Tuning a nanobody against an anti-sigma factor antagonist

The surface this nanobody covers is a patch of helices and loops toward the C-terminal end of an anti-sigma factor antagonist from Cyanophyceae (cyanobacteria). Everything said here about structure and binding rests on computed predictions, with nothing measured.

Target sequence: MELLILTPATQESYGQPPTTITLPMTRLDSTQVTGFKQQYEAQVAGQACHLGIDLSRVEFLDSAGLGALVACHKHVRALGGQMGLIAPRNVILRLLQMTSLDKVLMVYASSEDFANNVGT

Starting nanobody (VHH) sequence: QVQLQESGGGLVQAGGSLRLSCAASGSISSIHSMDWDRQAPGKQRELVATISSGGSTEYADSVKGRFTISRDNAKNTVYLQMNSLKPEDTAVYYCNAVILLRLGRLRLYWGQGTQVTVSS

Predicted complex (target, then binder):
């Protein structure tokens, strides 16, 4: 039975479910951003998906790290998904708010909150 | 809106004690955590102590065994009991609150700080 050739639906039909990666490092700086990029690119695998970045272990974030988070946001958005930051420590949350990046990089309390509310 | 007001700072001799208070006011619906951080002249701000809504606490290594964070939910107030003070504890101490908003989002609020000076 080969009569039906299923045409892909619109790009909105090919997304992955929301997923989260947990950053293992305490410092996201210039020494760590290449590894971070490789990790999130592998996770999304060129597909539309909502991606959460769990920052609960991160204690320090410099301009290279901030740039990497913005680059991740742009990458996910270009594929049709939305990015979220999960459980940042207070020093990181303060940095995001003082730089106004919290208005671009949505911050969630947990991966469950991200999965339940992203895209709404 | 949430507003935080610190009090209890002052001048104390080494080996002495102080109790800081932080009163939260305004539209407070759900507090994810409250903490104290400090900044000494010429140094970066550092976390001193944190307390979650469930009462779990965490301390910087430099203050463990000497400082105790606690909260009074009825008064929306967090305290920092500082014992065995050392000159290196001299800093402006800031109270912070992380508020859980709708859609699982987080926002940080902070006070203006209170000066603690420990003389040798």
């Amino acid at each position: 039975m080969e009569l039906l050739i299923l045409t892909p639906a619109t790009q909105e039909s090919y997304g992955q479910p929301p997923t989260t990666i947990t950053l293992p490092m305490t410092r996201l700086d210039s020494t760590q951003v290449t590894g971070f990029k490789q990790q999130y690119e592998a996770q999304v695998a060129g597909q539309a998906c909502h991606l959460g970045i769990d920052l609960s272990r991160v204690e320090f974030l410099d301009s290279a790290g901030l740039g990497a988070l913005v680059a991740c946001h742009k990458h996910v958005r270009a594929l049709g998904g939305q990015m979220g930051l999960i459980a940042p420590r207070n020093v990181i949350l303060r940095l995001l708010q003082m730089t106004s990046l919290d208005k671009v990089l949505m911050v969630y309390a947990s991966s469950e909150d991200f999965a339940n509310n992203v895209g709404t | 809106q949430v507003q935080l007001q610190e009090s209890g700072g002052g001048l104390v001799q080494a080996g002495g004690s102080l109790r800081l208070s932080c009163a939260a006011s305004g539209s407070i619906s759900s507090i994810h955590s409250m903490d104290w951080d400090r900044q000494a002249p010429g140094k970066q701000r550092e976390l001193v102590a944190t307390i979650s809504s469930g009462g779990s606490t965490e301390y910087a290594d430099s203050v463990k065994g000497r400082f105790t964070i606690s909260r009074d939910n009825a008064k929306n107030t967090v305290y920092l009991q500082m014992n065995s003070l050392k000159p290196e504890d001299t800093a402006v101490y800031y109270c912070n609150a992380v508020i859980l908003l709708r859609l699982g989002r987080l926002r940080l609020y902070w006070g203006q700080g209170t000066q603690v000076t420990v003389s040798s």

Residues are numbered sequentially along each chain, without an antibody numbering scheme. On the target, Asn90, Leu93, Arg94, Gln97, Asp102, Asp113 and Asn117 lie in helices, while Pro88 and the stretch from Met106 to Ala109 lie in loops. The binder meets them mainly through its third complementarity-determining region, CDR3. Each round mutates the incumbent, the best design so far, and is judged against it.

Round 1. Gly104Leu, in CDR3: predicted binding deteriorates sharply versus the starting design. The glycine's backbone hydrogen-bonds to the backbone of target Ala109. With leucine there, the binder cannot be placed reliably on the target, so its new contacts are unknown. Glycine takes up little room and allows backbone angles that other residues resist, and either property could matter here. Gly104 stays.

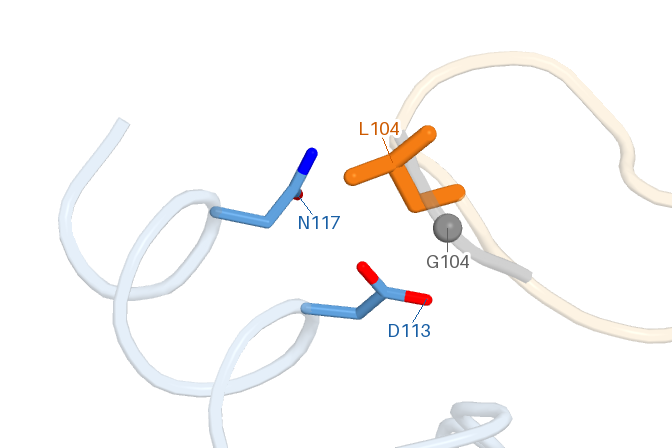
Gly104Leu near target Asp113 and Asn117, with the old side chain in gray, the new one in orange and target residues in blue, as in all the close-ups. In every panel, a dashed line is a polar contact in that particular model; the discussion ignores those that don't recur across predictions.

Round 2. Leu108Tyr, also in CDR3, is predicted to reduce affinity. The leucine rests against target Leu93 and Arg94, and its backbone hydrogen-bonds to Gln97. The tyrosine variant has no dependable modelled arrangement, so any explanation is tentative, but a long, rigid ring may fit poorly against this helix. The incumbent is unchanged.

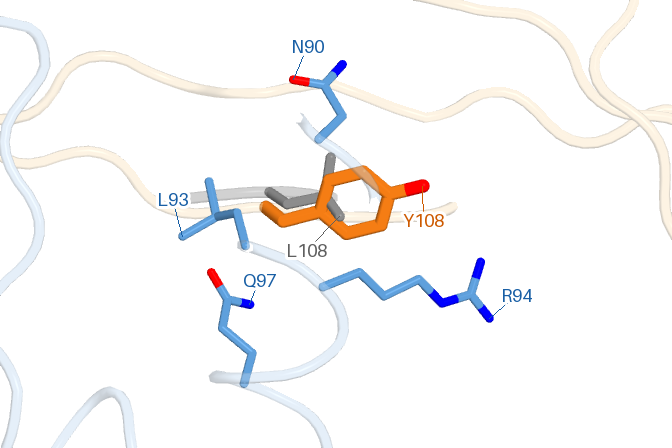
Leu108Tyr with target Asn90, Leu93, Arg94 and Gln97.

Round 3. The Ser29Val variant, altered in CDR1, is expected to bind more tightly than the incumbent. Neither serine nor valine makes lasting contact with the target, so the interface does not explain the gain. An effect on the shape of the binder's own loop is possible but unproven. Val29 is carried forward.

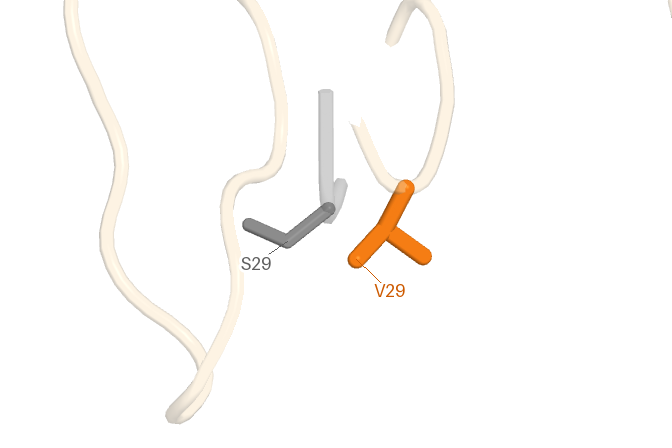
Ser29Val, with the old binder laid onto the new pose and no target residue close enough to draw.

Round 4. Arg107Lys, in CDR3, has essentially no effect on predicted binding. The arginine lies against target Gln97 and forms a salt bridge with Asp102, whereas the lysine only grazes those two residues and Leu93. Lysine keeps the positive charge but lacks arginine's broad, flat guanidinium group. Since the looser contact costs nothing evident, this salt bridge may contribute little. The incumbent keeps Arg107.

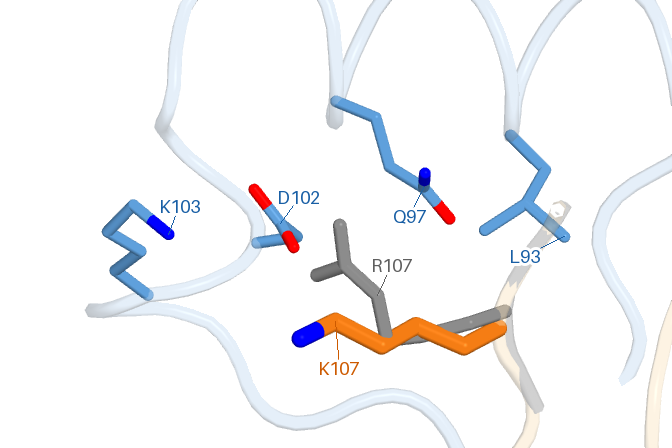
Arg107Lys with target Leu93, Gln97, Asp102 and Lys103.

Round 5. Benchmarked against the incumbent, Asp35His in CDR1 ranks higher for predicted binding. By this stage the aspartate only brushes target Asn90, while the histidine both hydrogen-bonds to it and presses against it. An imidazole ring offers polar atoms and a flat face, a reasonable match for an asparagine amide.

The effects spread. Binder Asp37, in the framework, gains a salt bridge with target Arg94, binder Asn96 hydrogen-bonds to the same arginine, and binder Trp110 hydrogen-bonds to target Gln97. Binder Arg107 gives up its contacts with target Gln97 and Asp102. The gain plausibly comes from this wider polar network, and His35 joins the incumbent.

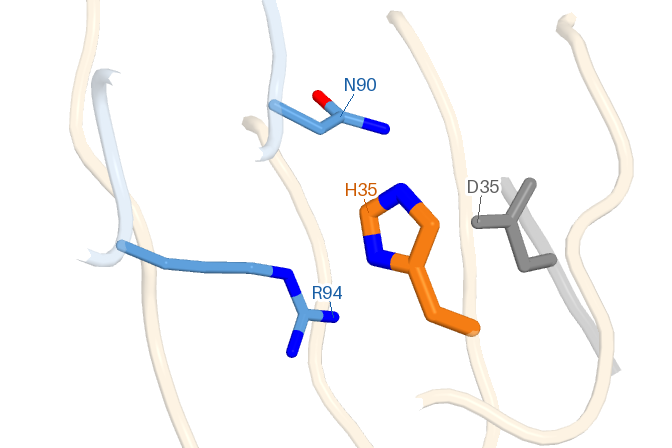
Asp35His with target Asn90 and Arg94.

Round 6. His32Glu in CDR1, Ser52Thr and Glu58Asn in CDR2, and Leu100Val in CDR3 together give what is likely a better binder than the incumbent, by prediction. The shorter Val100 settles against target Ala109, which the leucine hardly reached. Position 32 loses its faint contact with Ala109, and positions 52 and 58 have no persistent target contact before or after.

Elsewhere, binder Leu106 now meets target Leu93 and binder Arg107 returns to target Gln97. Against that, binder Trp110 loses its hydrogen bond, and framework Arg45 comes close to the like-charged target Arg94. Snugger nonpolar packing is a reasonable explanation, but no single mutation can take the credit. All four are kept.

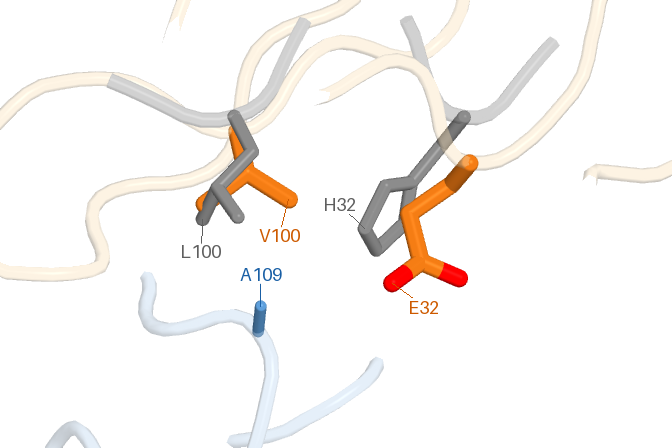
Leu100Val and His32Glu with target Ala109.

Round 7. Gly104His: computed binding falls far below the incumbent's. The histidine leans on target Asn117, but the backbone hydrogen bond to Ala109 is gone. Binder Leu103 also loses its backbone hydrogen bond to Asn117, Val100 leaves target Ala109, and Asn96 lets go of target Arg94. A new contact between binder Leu106 and target Tyr108 does not compensate. Adding a side chain seems to push the loop out of position, so the glycine remains.

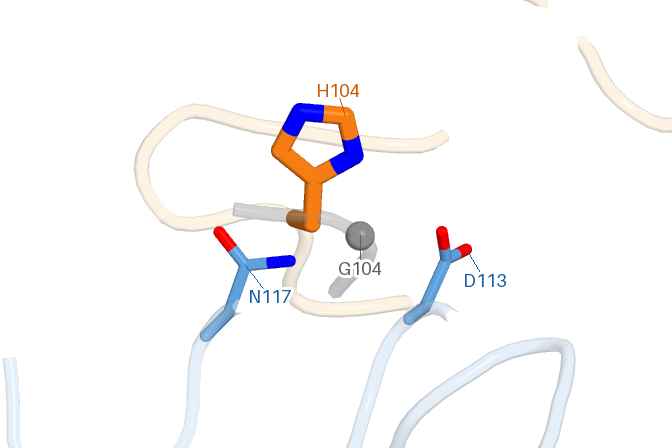
Gly104His with target Asp113 and Asn117.

Round 8. Leu108Ala is an affinity-reducing mutation in the modelled complex. Alanine retains the contact with target Leu93 and the backbone hydrogen bond to Gln97, but no longer reaches Arg94. Binder Val98 gains contact with target Asn90, and binder Arg45 is no longer close to Arg94, yet the balance is unfavorable. A lone methyl group probably leaves too much of the helix uncovered. Leucine is retained for now.

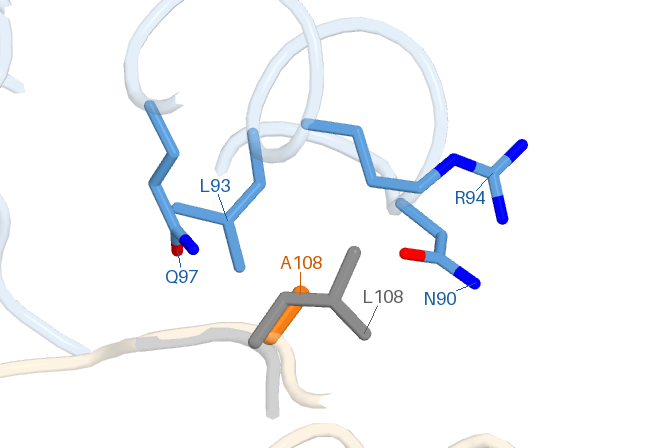
Leu108Ala with target Asn90, Leu93, Arg94 and Gln97.

Round 9. The Leu108Thr variant is predicted to bind more tightly than the incumbent. Threonine preserves leucine's contacts with target Leu93, Arg94 and Gln97 and adds a hydrogen bond to Asn90. Binder His35, Asn96 and Val98 all gain interactions with Asn90 too, and the close approach of binder Arg45 to target Arg94 disappears.

Alanine also relieved that charge pairing and still lost, so the relief alone is unlikely to explain the gain. Threonine's advantage appears to be that it offers both a methyl group and a hydroxyl at a spot where nonpolar and polar surface meet. Thr108 is carried forward.

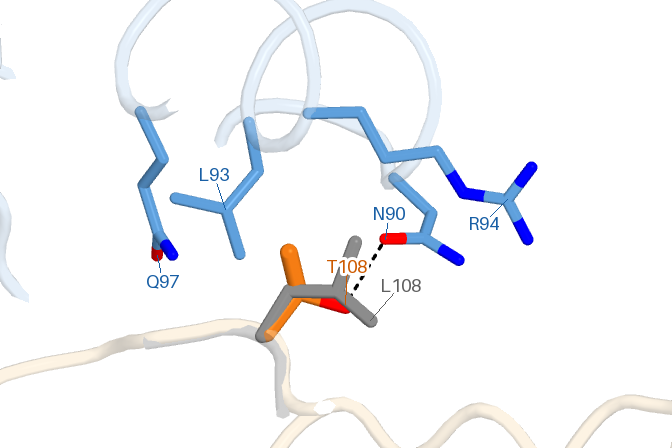
Leu108Thr with target Asn90, Leu93, Arg94 and Gln97.

Round 10. Asn96Tyr, in CDR3, greatly weakens predicted binding. The asparagine hydrogen-bonds to both target Asn90 and Arg94, while the tyrosine makes only glancing contact with Arg94. Binder Val98 and Thr108 also lose their hold on Asn90. A small amide can donate and accept hydrogen bonds in a tight space, whereas the ring probably crowds its neighbors and holds its hydroxyl too far out. Asn96 stays.

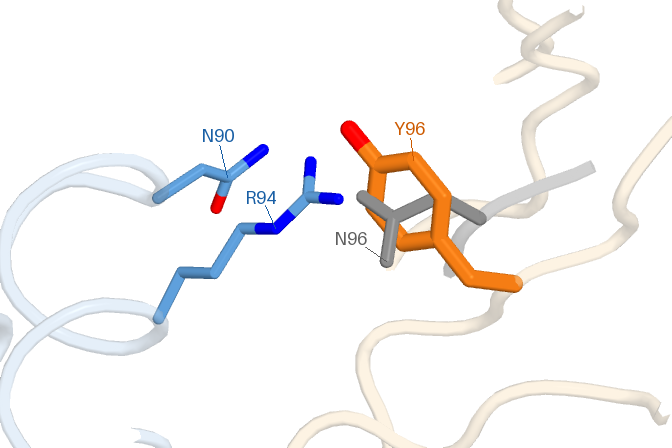
Asn96Tyr with target Asn90 and Arg94.

Round 11. Set against the incumbent, Thr108Phe ranks far lower for predicted binding. Phenylalanine still lies against target Leu93 and Arg94 and keeps the backbone hydrogen bond to Gln97, but it has no hydroxyl for Asn90. Binder His35 parts from Asn90, the salt bridge from binder Asp37 to Arg94 breaks, and binder Arg45 again sits near Arg94. The ring seems to keep its own contacts at the expense of the surrounding network, consistent with tyrosine's result in round 2. The mutation is dropped.

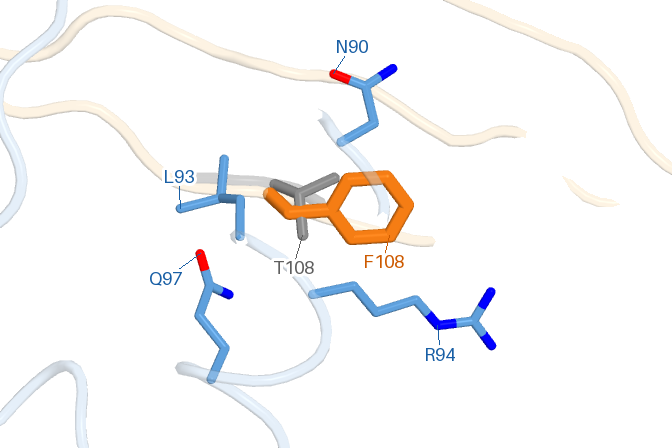
Thr108Phe with target Asn90, Leu93, Arg94 and Gln97.

Round 12. Leu103Ser, Leu106Val, Arg107Tyr and Thr108His, all in CDR3, are expected to make a much poorer binder than the incumbent. In the incumbent, Leu103 holds target Asn117, and Leu106 nestles among target Pro88, Leu93, Val107 and Ala109 while pairing backbones with Val107. Binder Arg107 engages target Gln97 and Asp102, and Thr108 bridges target Asn90 and its helical neighbors. The variant yields no trustworthy complex. Shrinking both leucines while adding rings at the other positions may undo the loop's fit, but the blame cannot be divided. None is kept.

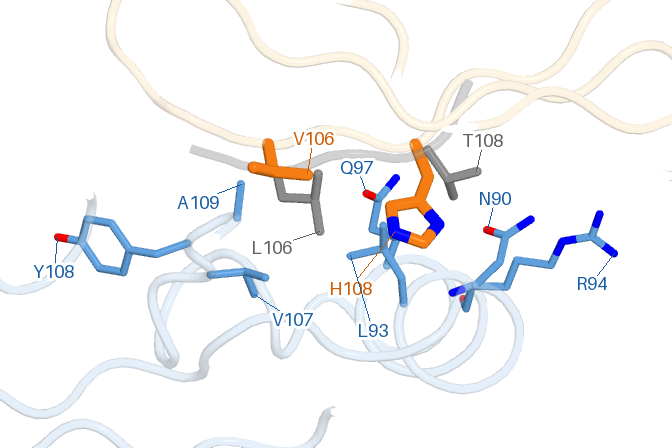
Thr108His and Leu106Val, with the variant laid onto the earlier design's pose, beside target Asn90, Leu93, Arg94, Gln97, Val107, Tyr108 and Ala109.

Round 13. His35Asp, Asn58Asp, Val100Leu and Thr108Ala: predicted binding deteriorates steeply versus the incumbent. Asp35 abandons target Asn90 and only skims Arg94, Leu100 scarcely meets Ala109, and Ala108 keeps Leu93 and Gln97 but loses Asn90 and Arg94. Position 58 still has no regular contact. Binder Ser33 picks up a hydrogen bond to Asn90, but binder Asp37 and Asn96 lose their salt bridge and hydrogen bonds. The collapse of the polar network fits rounds 5, 8 and 9, although no mutation is isolated here. The incumbent stands.

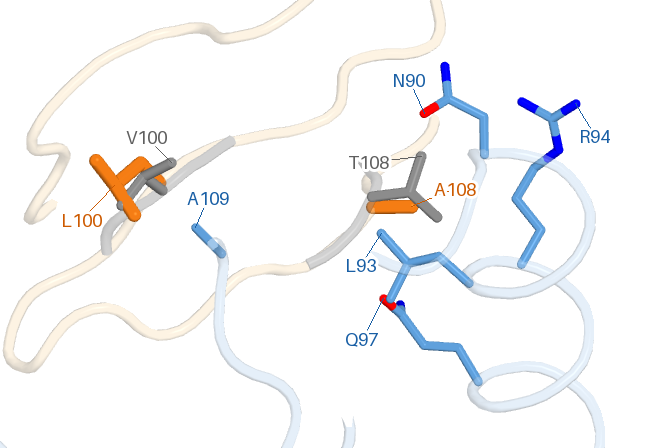
Thr108Ala and Val100Leu with target Asn90, Leu93, Arg94, Gln97 and Ala109.

Round 14. Leu106Trp, in CDR3, is predicted to reduce affinity severely. The leucine occupies the nonpolar hollow lined by target Pro88, Leu93, Val107 and Ala109. With tryptophan, the binder's position becomes too uncertain to read contacts from. The indole is hydrophobic but probably too large for the space, and it may prevent the backbone pairing with Val107. Leu106 is retained.

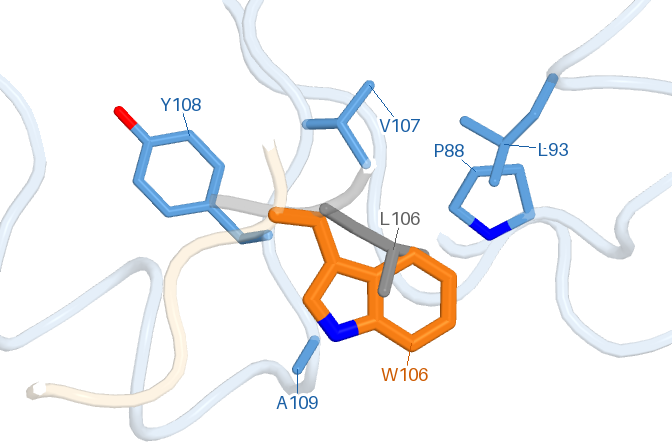
Leu106Trp with target Pro88, Leu93, Val107, Tyr108 and Ala109.

Round 15. The Thr108Asp variant is modelled as binding far less tightly than the incumbent. Aspartate forms a salt bridge with target Arg94 and keeps the Leu93 and Gln97 contacts, which looks attractive in isolation. However, threonine's hydrogen bond to Asn90 vanishes, binder Asp37 loses its own salt bridge to Arg94, and binder His35 switches from Asn90 to Arg94. The new charge appears to compete for a partner that was already satisfied. Thr108 remains.

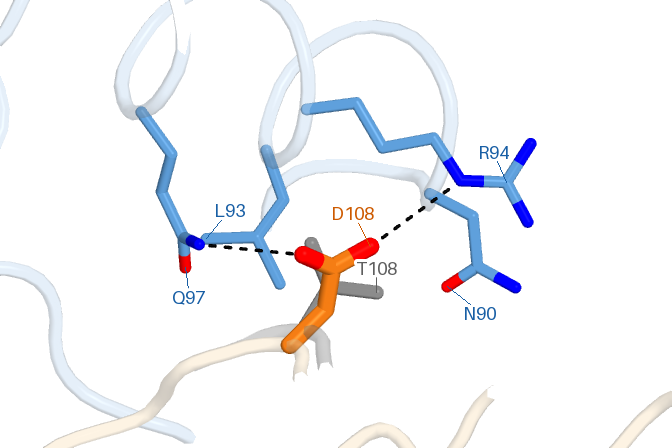
Thr108Asp with target Asn90, Leu93, Arg94 and Gln97.

Round 16. Gly104Met weakens computed binding by a wide margin. Methionine reaches target Asp113 and Asn117, and binder Leu106 gains contact with target Tyr108. But the backbone hydrogen bond to Ala109 is lost, binder Val100 leaves Ala109, and binder Leu103 detaches from Asn117. Branched, aromatic and flexible replacements have all fared badly, which suggests that this position needs glycine's small size or backbone freedom. Gly104 is kept.

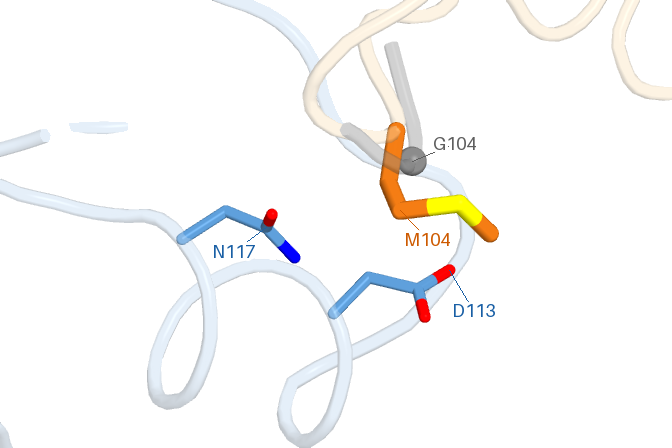
Gly104Met with target Asp113 and Asn117.

The best design overall is the one from round 9, carrying Ser29Val, His32Glu, Asp35His, Ser52Thr, Glu58Asn, Leu100Val and Leu108Thr. It is predicted to bind far better than the starting nanobody, and its interface is modelled with confidence.

Final sequence: QVQLQESGGGLVQAGGSLRLSCAASGSIVSIESMHWDRQAPGKQRELVATITSGGSTNYADSVKGRFTISRDNAKNTVYLQMNSLKPEDTAVYYCNAVIVLRLGRLRTYWGQGTQVTVSS

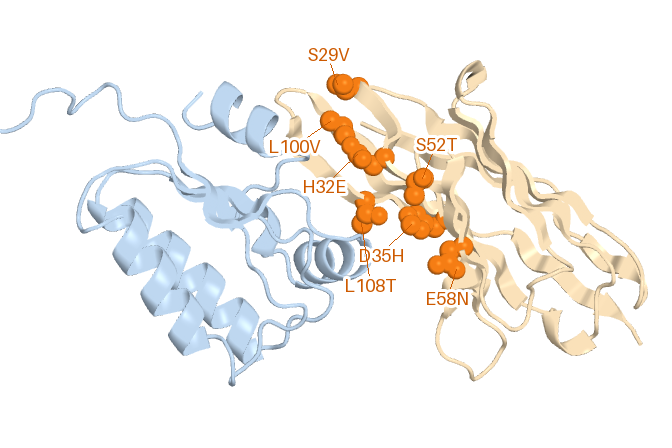
The whole final complex, with the target in pale blue, the binder in pale orange and the side chains that differ from the start as orange spheres.

What this target wants, as far as the predictions show, begins with a close-fitting polar network around its Asn90 and Arg94. They favor histidine at binder position 35, a small amide at 96 and the acidic Asp37 opposite Arg94, with Val98 against target Asn90 and Leu93 and Trp110 against Arg94. Position 108 does best with threonine, which is compact, uncharged and able both to pack and to hydrogen-bond.

The predictions also favor a CDR3 that lies close along the target's loop. Binder Gly104 and Leu106 pair backbones with target Ala109 and Val107, and the leucine fills the neighboring hollow. Binder Val100, Leu103 and Arg105 add contacts with target Ala109, Asn117 and the Met106 to Tyr108 stretch, respectively, though their separate contributions are untested. Binder position 107 accepts arginine or lysine, and Val29 helps for reasons the contacts do not reveal.

The predictions argue against replacing Gly104, against bulky rings at binder positions 96, 106 and 108, and against alanine or a negative charge at 108. On this surface, a new contact tends to be favored only when the backbone pairing and the network around target Asn90 and Arg94 survive it.